# Minibinder variants against a HigA family antidote protein

The binder covers a patch of helices and loops where tyrosine, alanine and proline side chains lie among charged residues, most of them basic. This surface belongs to a bacterial addiction module antidote protein of the HigA family. All structures and binding effects described here are computed, not measured.

Target sequence: MREVPYPHPGEILLEEYLKPLGLTQYRLAKAIGVPAPRIGEIVAERRSITADTGLRLSRFFGQSPEFWTGLQASYDREMTRDLMADTLAAIVPWSELSKVTPAAKAAAPRAATSGKRSSRS

Starting binder, 77 residues: SELERLERLAREIFNEAARKAREEVGPDASHDDFGEHLYINFQKLSEEREVEGDDFDTVWSFVEKYLKELQAAEDAQ

Predicted structure:
């Protein structure tokens, strides 16, 4: 059984910042230069915090640049993990897959690798 | 066009919301107090006129532009 351990970042914005500071959505939006409806949708948990909005919020509240986007990424990851748990369980890790195909590993030297394994990207 | 229709609607809503906001906050209120009351009245008028979804965002973008123009003009005096 699994619970969602991470609150939506909009809940954190509302409960830990707007309410305690007596700061309205309109005044926050004005202060960080975003449309007022965007703040409302984030607080209602209908909109994700993008990099742009997250940097503005972090600057305004005096937090690290990744604070809000990190909260959003953690929420998104945990929700997606729950949705695709069976899919992820079906993926065979490379450490197991490489044990099953030793001949393919030996048979796959490629002239196109400039001798040094694709280290780019 | 649809954008022209929304812009005309935004002007009508702005005029009414601004009038109501000024009545609520008075002539000496800060730009932030006026803007907050404008937004509240914008939300009410948008509901009455069934302005929803992407249209709500579009109409607000025009209304906010008009508000900024009004306040810039007031500051220049």
């Amino acid at each position: 059984m699994r619970e969602v351990p991470y609150p939506h970042p909009g809940e954190i914005l509302l409960e830990e910042y707007l309410k305690p500071l007596g700061l309205t959505q309109y005044r926050l939006a004005k202060a960080i230069g975003v449309p007022a409806p965007r703040i409302g949708e984030i607080v209602a948990e209908r909109r994700s915090i993008t990099a742009d909005t997250g940097l503005r919020l972090s600057r305004f509240f005096g937090q690290s640049p990744e604070f809000w986007t990190g909260l959003q990424a953690s929420y998104d990851r945990e929700m997606t993990r729950d949705l695709m748990a069976d899919t992820l369980a079906a993926i065979v890790p490379w450490s197991e897959l490489s044990k099953v195909t030793p001949a393919a590993k030996a048979a796959a030297p490629r002239a196109a690798t400039s001798g040094k394994r694709s280290s780019r990207s | 066009s649809e954008l022209e229709r929304l812009e005309r609607l935004a002007r009508e809503i702005f005029n009414e919301a601004a009038r109501k906001a000024r009545e609520e906050v008075g002539p000496d209120a800060s730009h932030d107090d006026f803007g907050e009351h404008l937004y509240i009245n914008f939300q009410k008028l948008s509901e009455e006129r069934e302005v929803e979804g992407d249209d709500f965002d579009t109409v607000w973008s025009f209304v906010e532009k008009y508000l900024k123009e009004l306040q810039a003009a007031e500051d220049a005096q």

The binder meets the target with its second and third helices. Helix 2 lies along target Thr24, Tyr26 and Arg27, while helix 3 crosses target Ala36 and Pro37. Each variant makes one swap in the reference, meaning the best design so far, which is initially the starting binder.

1. Trp60Ile replaces a tryptophan in binder helix 3 that rests against target Tyr26, Ala36 and Pro37. The swap is predicted to weaken binding, and Trp60 stays. The variant cannot be placed on the target with confidence, so its contacts are unknown. Isoleucine is still hydrophobic, but probably covers too little of the surface spanned by the indole ring.

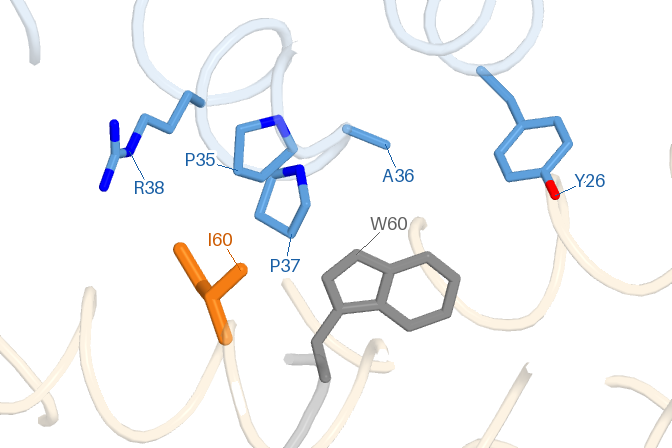
Trp60Ile, with the old side chain in gray, the new one in orange, and target Tyr26, Pro35, Ala36, Pro37 and Arg38 in blue. Here and below, any dashes link polar atoms that lie close in one sampled model; a bond that most other predictions lack is treated as absent in the text.

2. Asp32Lys reverses a charge in binder helix 2, where the aspartate only grazes target Tyr26, Arg27 and Lys30. Modelled with the target, this variant appears to be a much weaker binder and is dropped. No reliable arrangement of the complex emerges. A likely cause is repulsion between the lysine and the basic target residues nearby, which needs no close contact.

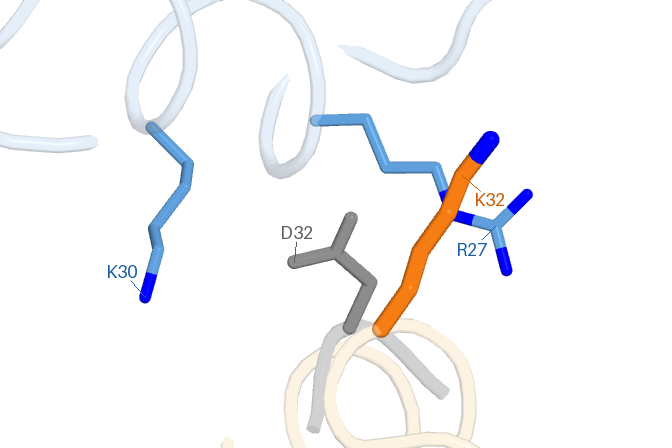
Asp32Lys, laid onto the reference pose, beside target Arg27 and Lys30.

3. Trp60Lys puts a flexible, charged side chain in place of the binder's ring against target Tyr26, Ala36 and Pro37. The result is a large predicted loss of affinity, leaving the reference unchanged. The bound position is uncertain, but lysine presumably gives up the broad packing surface and brings a charge that is costly to bury.

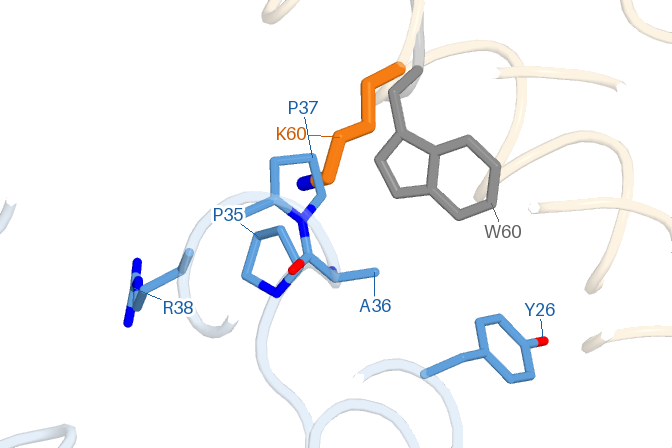
Trp60Lys, laid onto the reference pose, near target Tyr26 and Pro35 through Arg38.

4. Trp60Phe offers a smaller aromatic ring where the binder's tryptophan meets target Tyr26, Ala36 and Pro37. Its affinity is estimated to be far lower than that of the reference, so Trp60 remains. There is no dependable model of its contacts. Aromatic character alone seems insufficient, and why phenylalanine fares worse than isoleucine is unexplained.

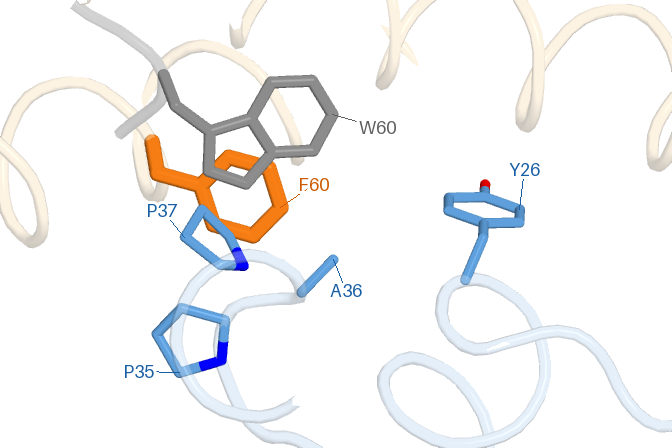
Trp60Phe with target Tyr26, Pro35, Ala36 and Pro37.

5. Phe56Asp introduces an acid in binder helix 3, where the phenylalanine leans on target Pro37. With this swap, the complex is expected to be much less stable, and it is not kept. The binder finds no well-defined position. A carboxylate is probably a poor partner for the nonpolar proline ring, and may also be repelled by target Glu41.

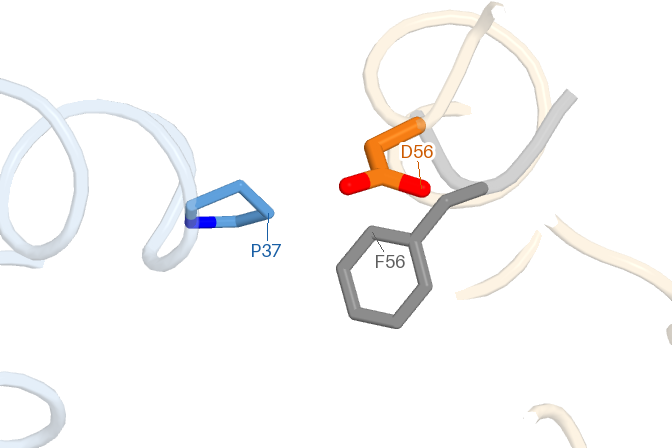
Phe56Asp, laid onto the reference pose, beside target Pro37.

6. Glu36Asp shortens an acid in binder helix 2 that touches target Thr24 and Tyr26 and forms a salt bridge with Arg27. The swap is predicted to strengthen binding, and this variant becomes the reference. Asp36 keeps the salt bridge, lies against target Thr24 and Arg27 rather than Tyr26, and gains a hydrogen bond to Thr24. The shorter chain seems to position its carboxylate for both partners, with less flexibility to lose on binding.

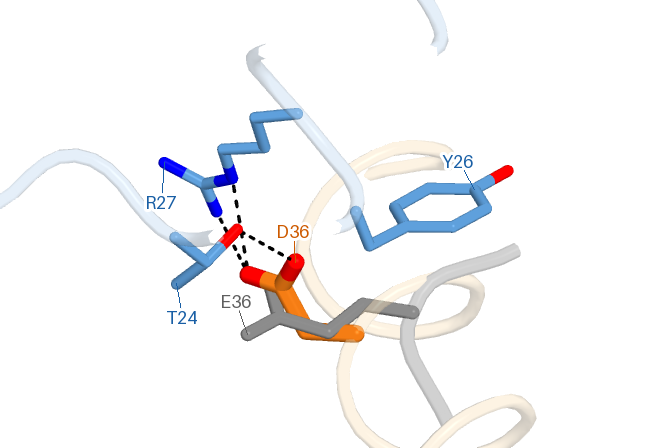
Glu36Asp with target Thr24, Tyr26 and Arg27.

7. Asp32Tyr replaces a binder aspartate that, in the new reference, contacts target Arg27 and forms a salt bridge with Lys30. In the model, the variant looks like a far weaker binder, and Asp32 is retained. Its placement is too uncertain to assign contacts. Since both lysine and neutral tyrosine do badly here, the negative charge itself probably matters.

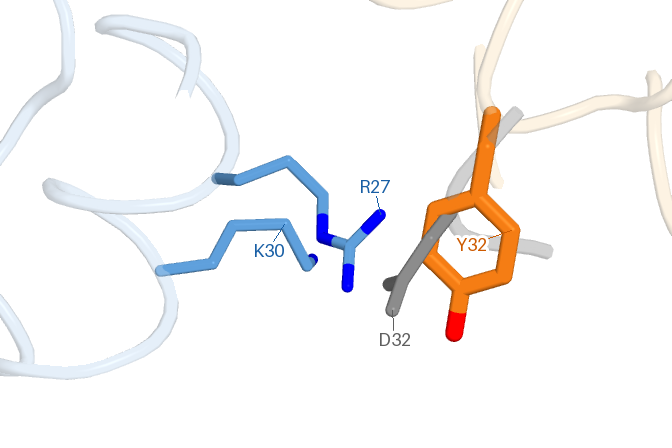
Asp32Tyr beside target Arg27 and Lys30.

8. Trp60Tyr substitutes a phenol for the binder's indole, which still spans target Tyr26, Ala36 and Pro37. Predicted affinity falls sharply, and the swap is discarded. Tyr60 reaches only target Pro37. Together with the isoleucine, lysine and phenylalanine variants, this suggests that the site needs the size and shape of tryptophan to connect target Tyr26 with the neighbouring helix.

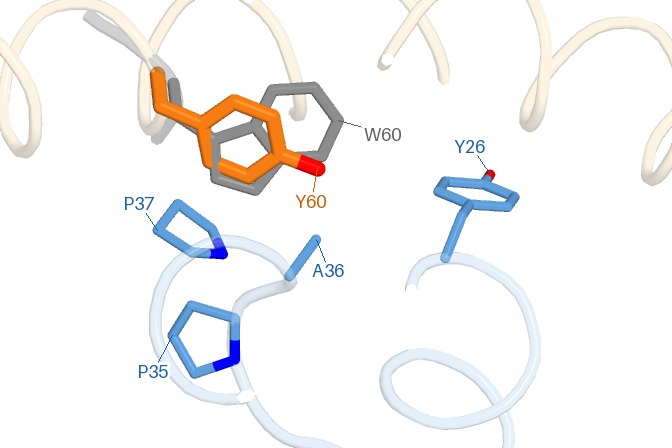
Trp60Tyr with target Tyr26, Pro35, Ala36 and Pro37.

9. Asp36Tyr puts a bulky neutral ring where the binder's aspartate hydrogen-bonds to target Thr24 and pairs with Arg27. The variant's estimated affinity is far below that of the reference, which keeps Asp36. Modelling gives no trustworthy bound structure. Removing the charge opposite the arginine is a plausible cause, perhaps compounded by the extra bulk.

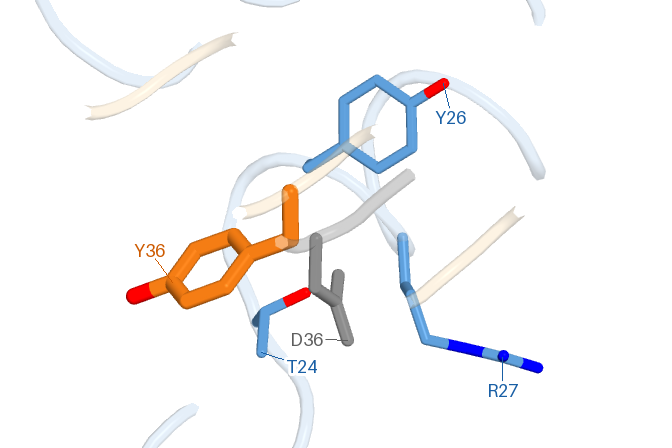
Asp36Tyr with target Thr24, Tyr26 and Arg27.

10. Gln71Tyr changes a residue toward the end of binder helix 3 that has no consistent contact with the target. If the binder takes this swap, the complex is predicted to be less stable, so Gln71 stays. The tyrosine just brushes target Tyr26, a marginal contact that does not explain the loss.

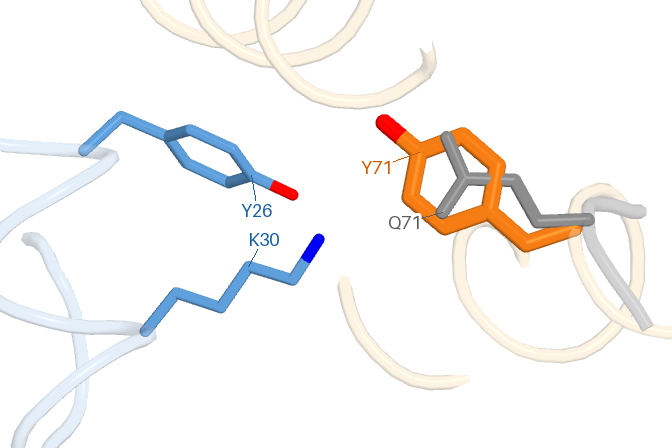
Gln71Tyr with target Tyr26 and Lys30.

11. Asp57Glu lengthens an acid in binder helix 3 that sits close to the like charge of target Glu41. The swap strengthens computed binding and joins Asp36 in the reference. Glu57 rests on target Pro35 and forms salt bridges with Arg38 and Arg47. Elsewhere, binder Phe42 gains contact with target Pro37 and binder Trp60 with target Pro35, while binder Asp32 stops packing against target Arg27. The extra methylene apparently lets the same charge exchange a repulsive neighbour for attractive ones.

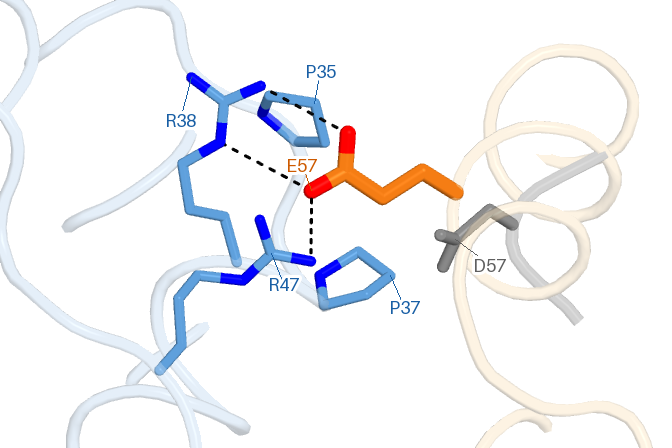
Asp57Glu with target Pro35, Pro37, Arg38 and Arg47.

12. Glu57Lys reverses the charge of the binder residue now touching target Pro35 and paired with Arg38 and Arg47. The modelled variant seems to bind much more weakly, and Glu57 is kept. Lys57 forms a salt bridge with target Glu41 but lies near the positive Arg47. Binder Phe42, Trp60 and Leu67 also lose their respective contacts with target Pro37, Pro35 and Tyr26. The new ion pair appears unable to make up for the lost arginine pairing and looser packing.

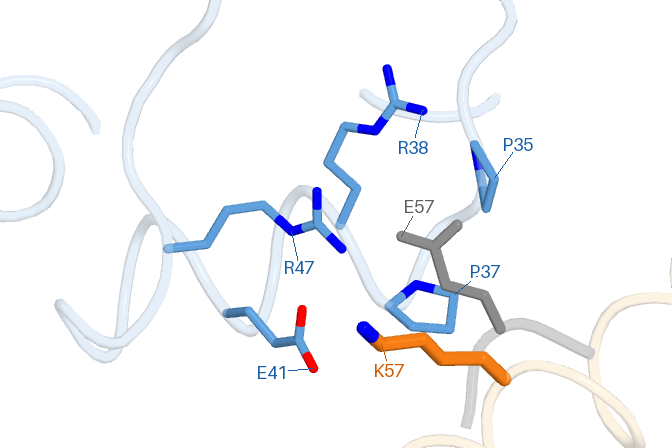
Glu57Lys with target Pro35, Pro37, Arg38, Glu41 and Arg47.

13. Asp36Gln places a longer, neutral amide where the binder's aspartate engages target Thr24 and Arg27. A large drop in predicted affinity follows, and the reference stands. Gln36 touches target Thr24 and Tyr26 without the hydrogen bond or salt bridge, and binder Leu67 loses contact with target Tyr26. Polarity alone seems no substitute for a well-placed negative charge.

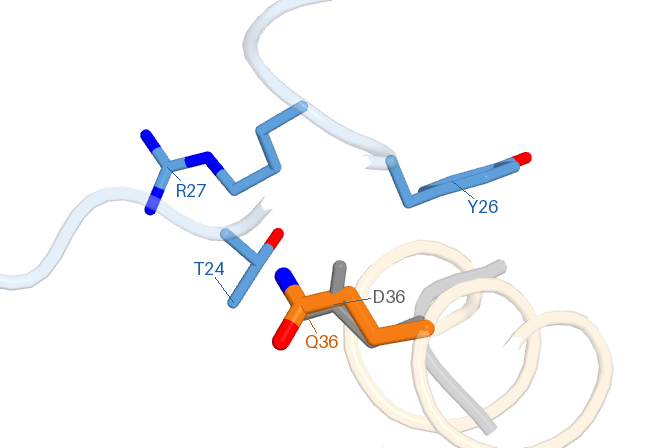
Asp36Gln with target Thr24, Tyr26 and Arg27.

14. Phe56Leu exchanges the binder's ring, which now lies against target Pro37 and Glu41, for a smaller aliphatic side chain. Affinity is estimated to be higher than that of the reference, so Leu56 is carried forward with Asp36 and Glu57. Leucine touches the same target residues, so the contacts do not explain the gain. It may fit more comfortably while keeping the nonpolar character that aspartate lacks.

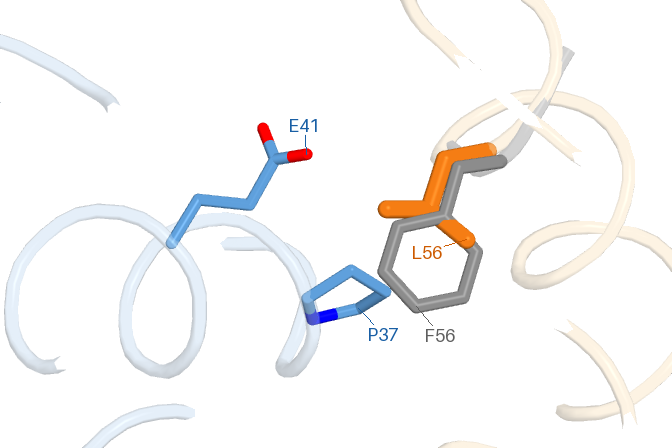
Phe56Leu beside target Pro37 and Glu41.

15. Phe42Val shrinks a side chain in binder helix 2 that reaches target Pro37. With valine here, the complex is expected to be far less stable, and Phe42 remains. Val42 makes no lasting target contact. Binder Leu56 also loses its packing against target Glu41, as does binder Glu57 against target Arg38. The phenylalanine therefore seems both to cover the proline and to help seat helix 3.

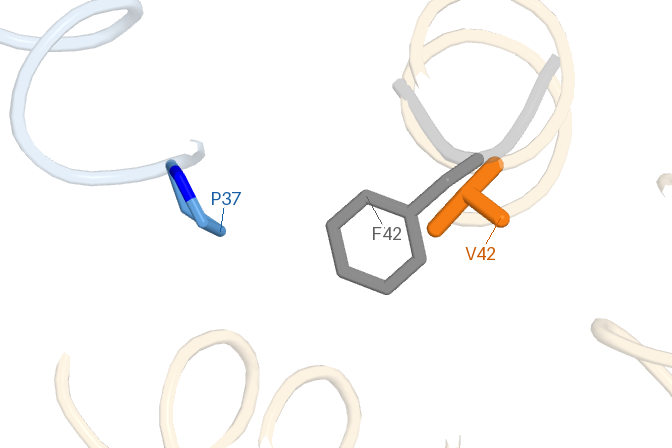
Phe42Val with target Pro37.

16. Tyr66Trp enlarges an aromatic residue in binder helix 3 that has no persistent contact with the target. The swap is predicted to leave binding about as it is, and the reference keeps Tyr66. Tryptophan does not engage the target either, which is probably why the exchange matters so little.

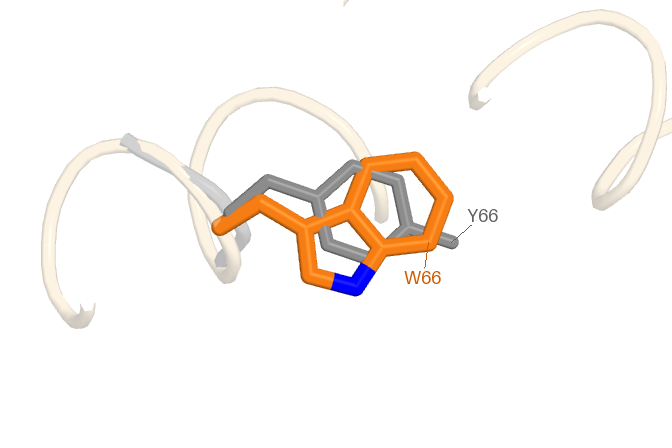
Tyr66Trp, with no target residue close enough to be drawn.

17. Asp36Tyr is now made in the reference carrying Glu57 and Leu56, where the binder's aspartate still bonds with target Thr24 and Arg27. Modelled in the complex, it again appears to be a much weaker binder and is set aside. Tyr36 lies against target Thr24 and Tyr26 with neither hydrogen bond nor salt bridge. Binder Asp33 loses its own salt bridge to target Arg27, and binder Leu67 loses contact with target Tyr26. As with glutamine, packing seemingly cannot replace the carboxylate.

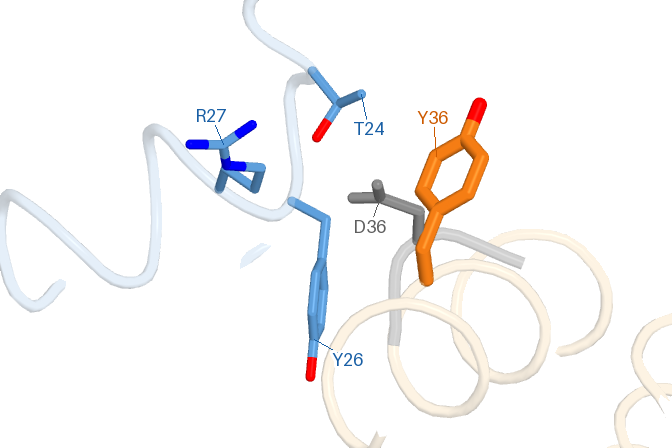
Asp36Tyr in the binder carrying Glu57 and Leu56, with target Thr24, Tyr26 and Arg27.

The best design overall is variant 14, which combines Glu36Asp, Asp57Glu and Phe56Leu. Its predicted binding is far better than that of the starting binder, and its interface is modelled with confidence.

Final binder: SELERLERLAREIFNEAARKAREEVGPDASHDDFGDHLYINFQKLSEEREVEGDDLETVWSFVEKYLKELQAAEDAQ

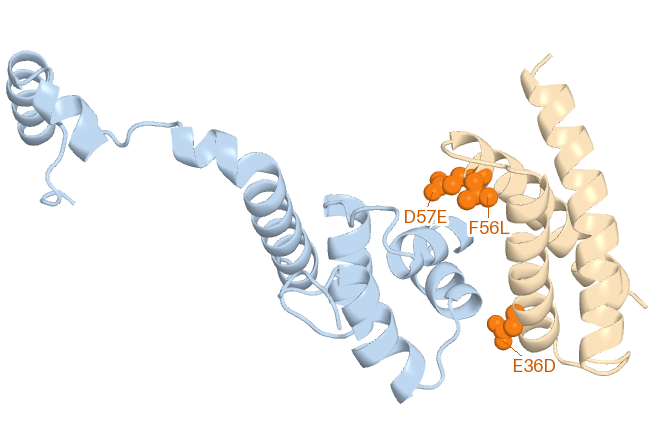
The whole final complex, with the target in pale blue, the binder in pale orange and the side chains that differ from the start as orange spheres.

Against this target, the predictions favor a nonpolar centre over target Tyr26, Pro35, Ala36 and Pro37. Binder Trp60 spans this patch and outperforms every replacement tried. Around target Pro37, the models prefer phenylalanine to valine at binder position 42, and leucine to phenylalanine at 56. Binder Tyr39 also covers the patch and hydrogen-bonds to the backbone of target Ala36, binder Gln43 hydrogen-bonds to target Gln25, and binder Leu67 rests on target Tyr26, although no variant tests these positions.

On either side of that centre, the predictions favor acids whose length suits their partners. In binder helix 2, the short Asp36 serves target Thr24 and Arg27, supported by Asp32 opposite target Lys30 and the untested Asp33 opposite target Arg27. In binder helix 3, position 57 does best with the longer glutamate, which reaches target Arg38 and Arg47. Larger aromatic side chains at binder positions 66 and 71 bring no predicted benefit. The swaps to avoid, according to the models, are those that shrink Trp60 or Phe42, put an acid at 56, or remove or reverse the negative charge at 32, 36 or 57.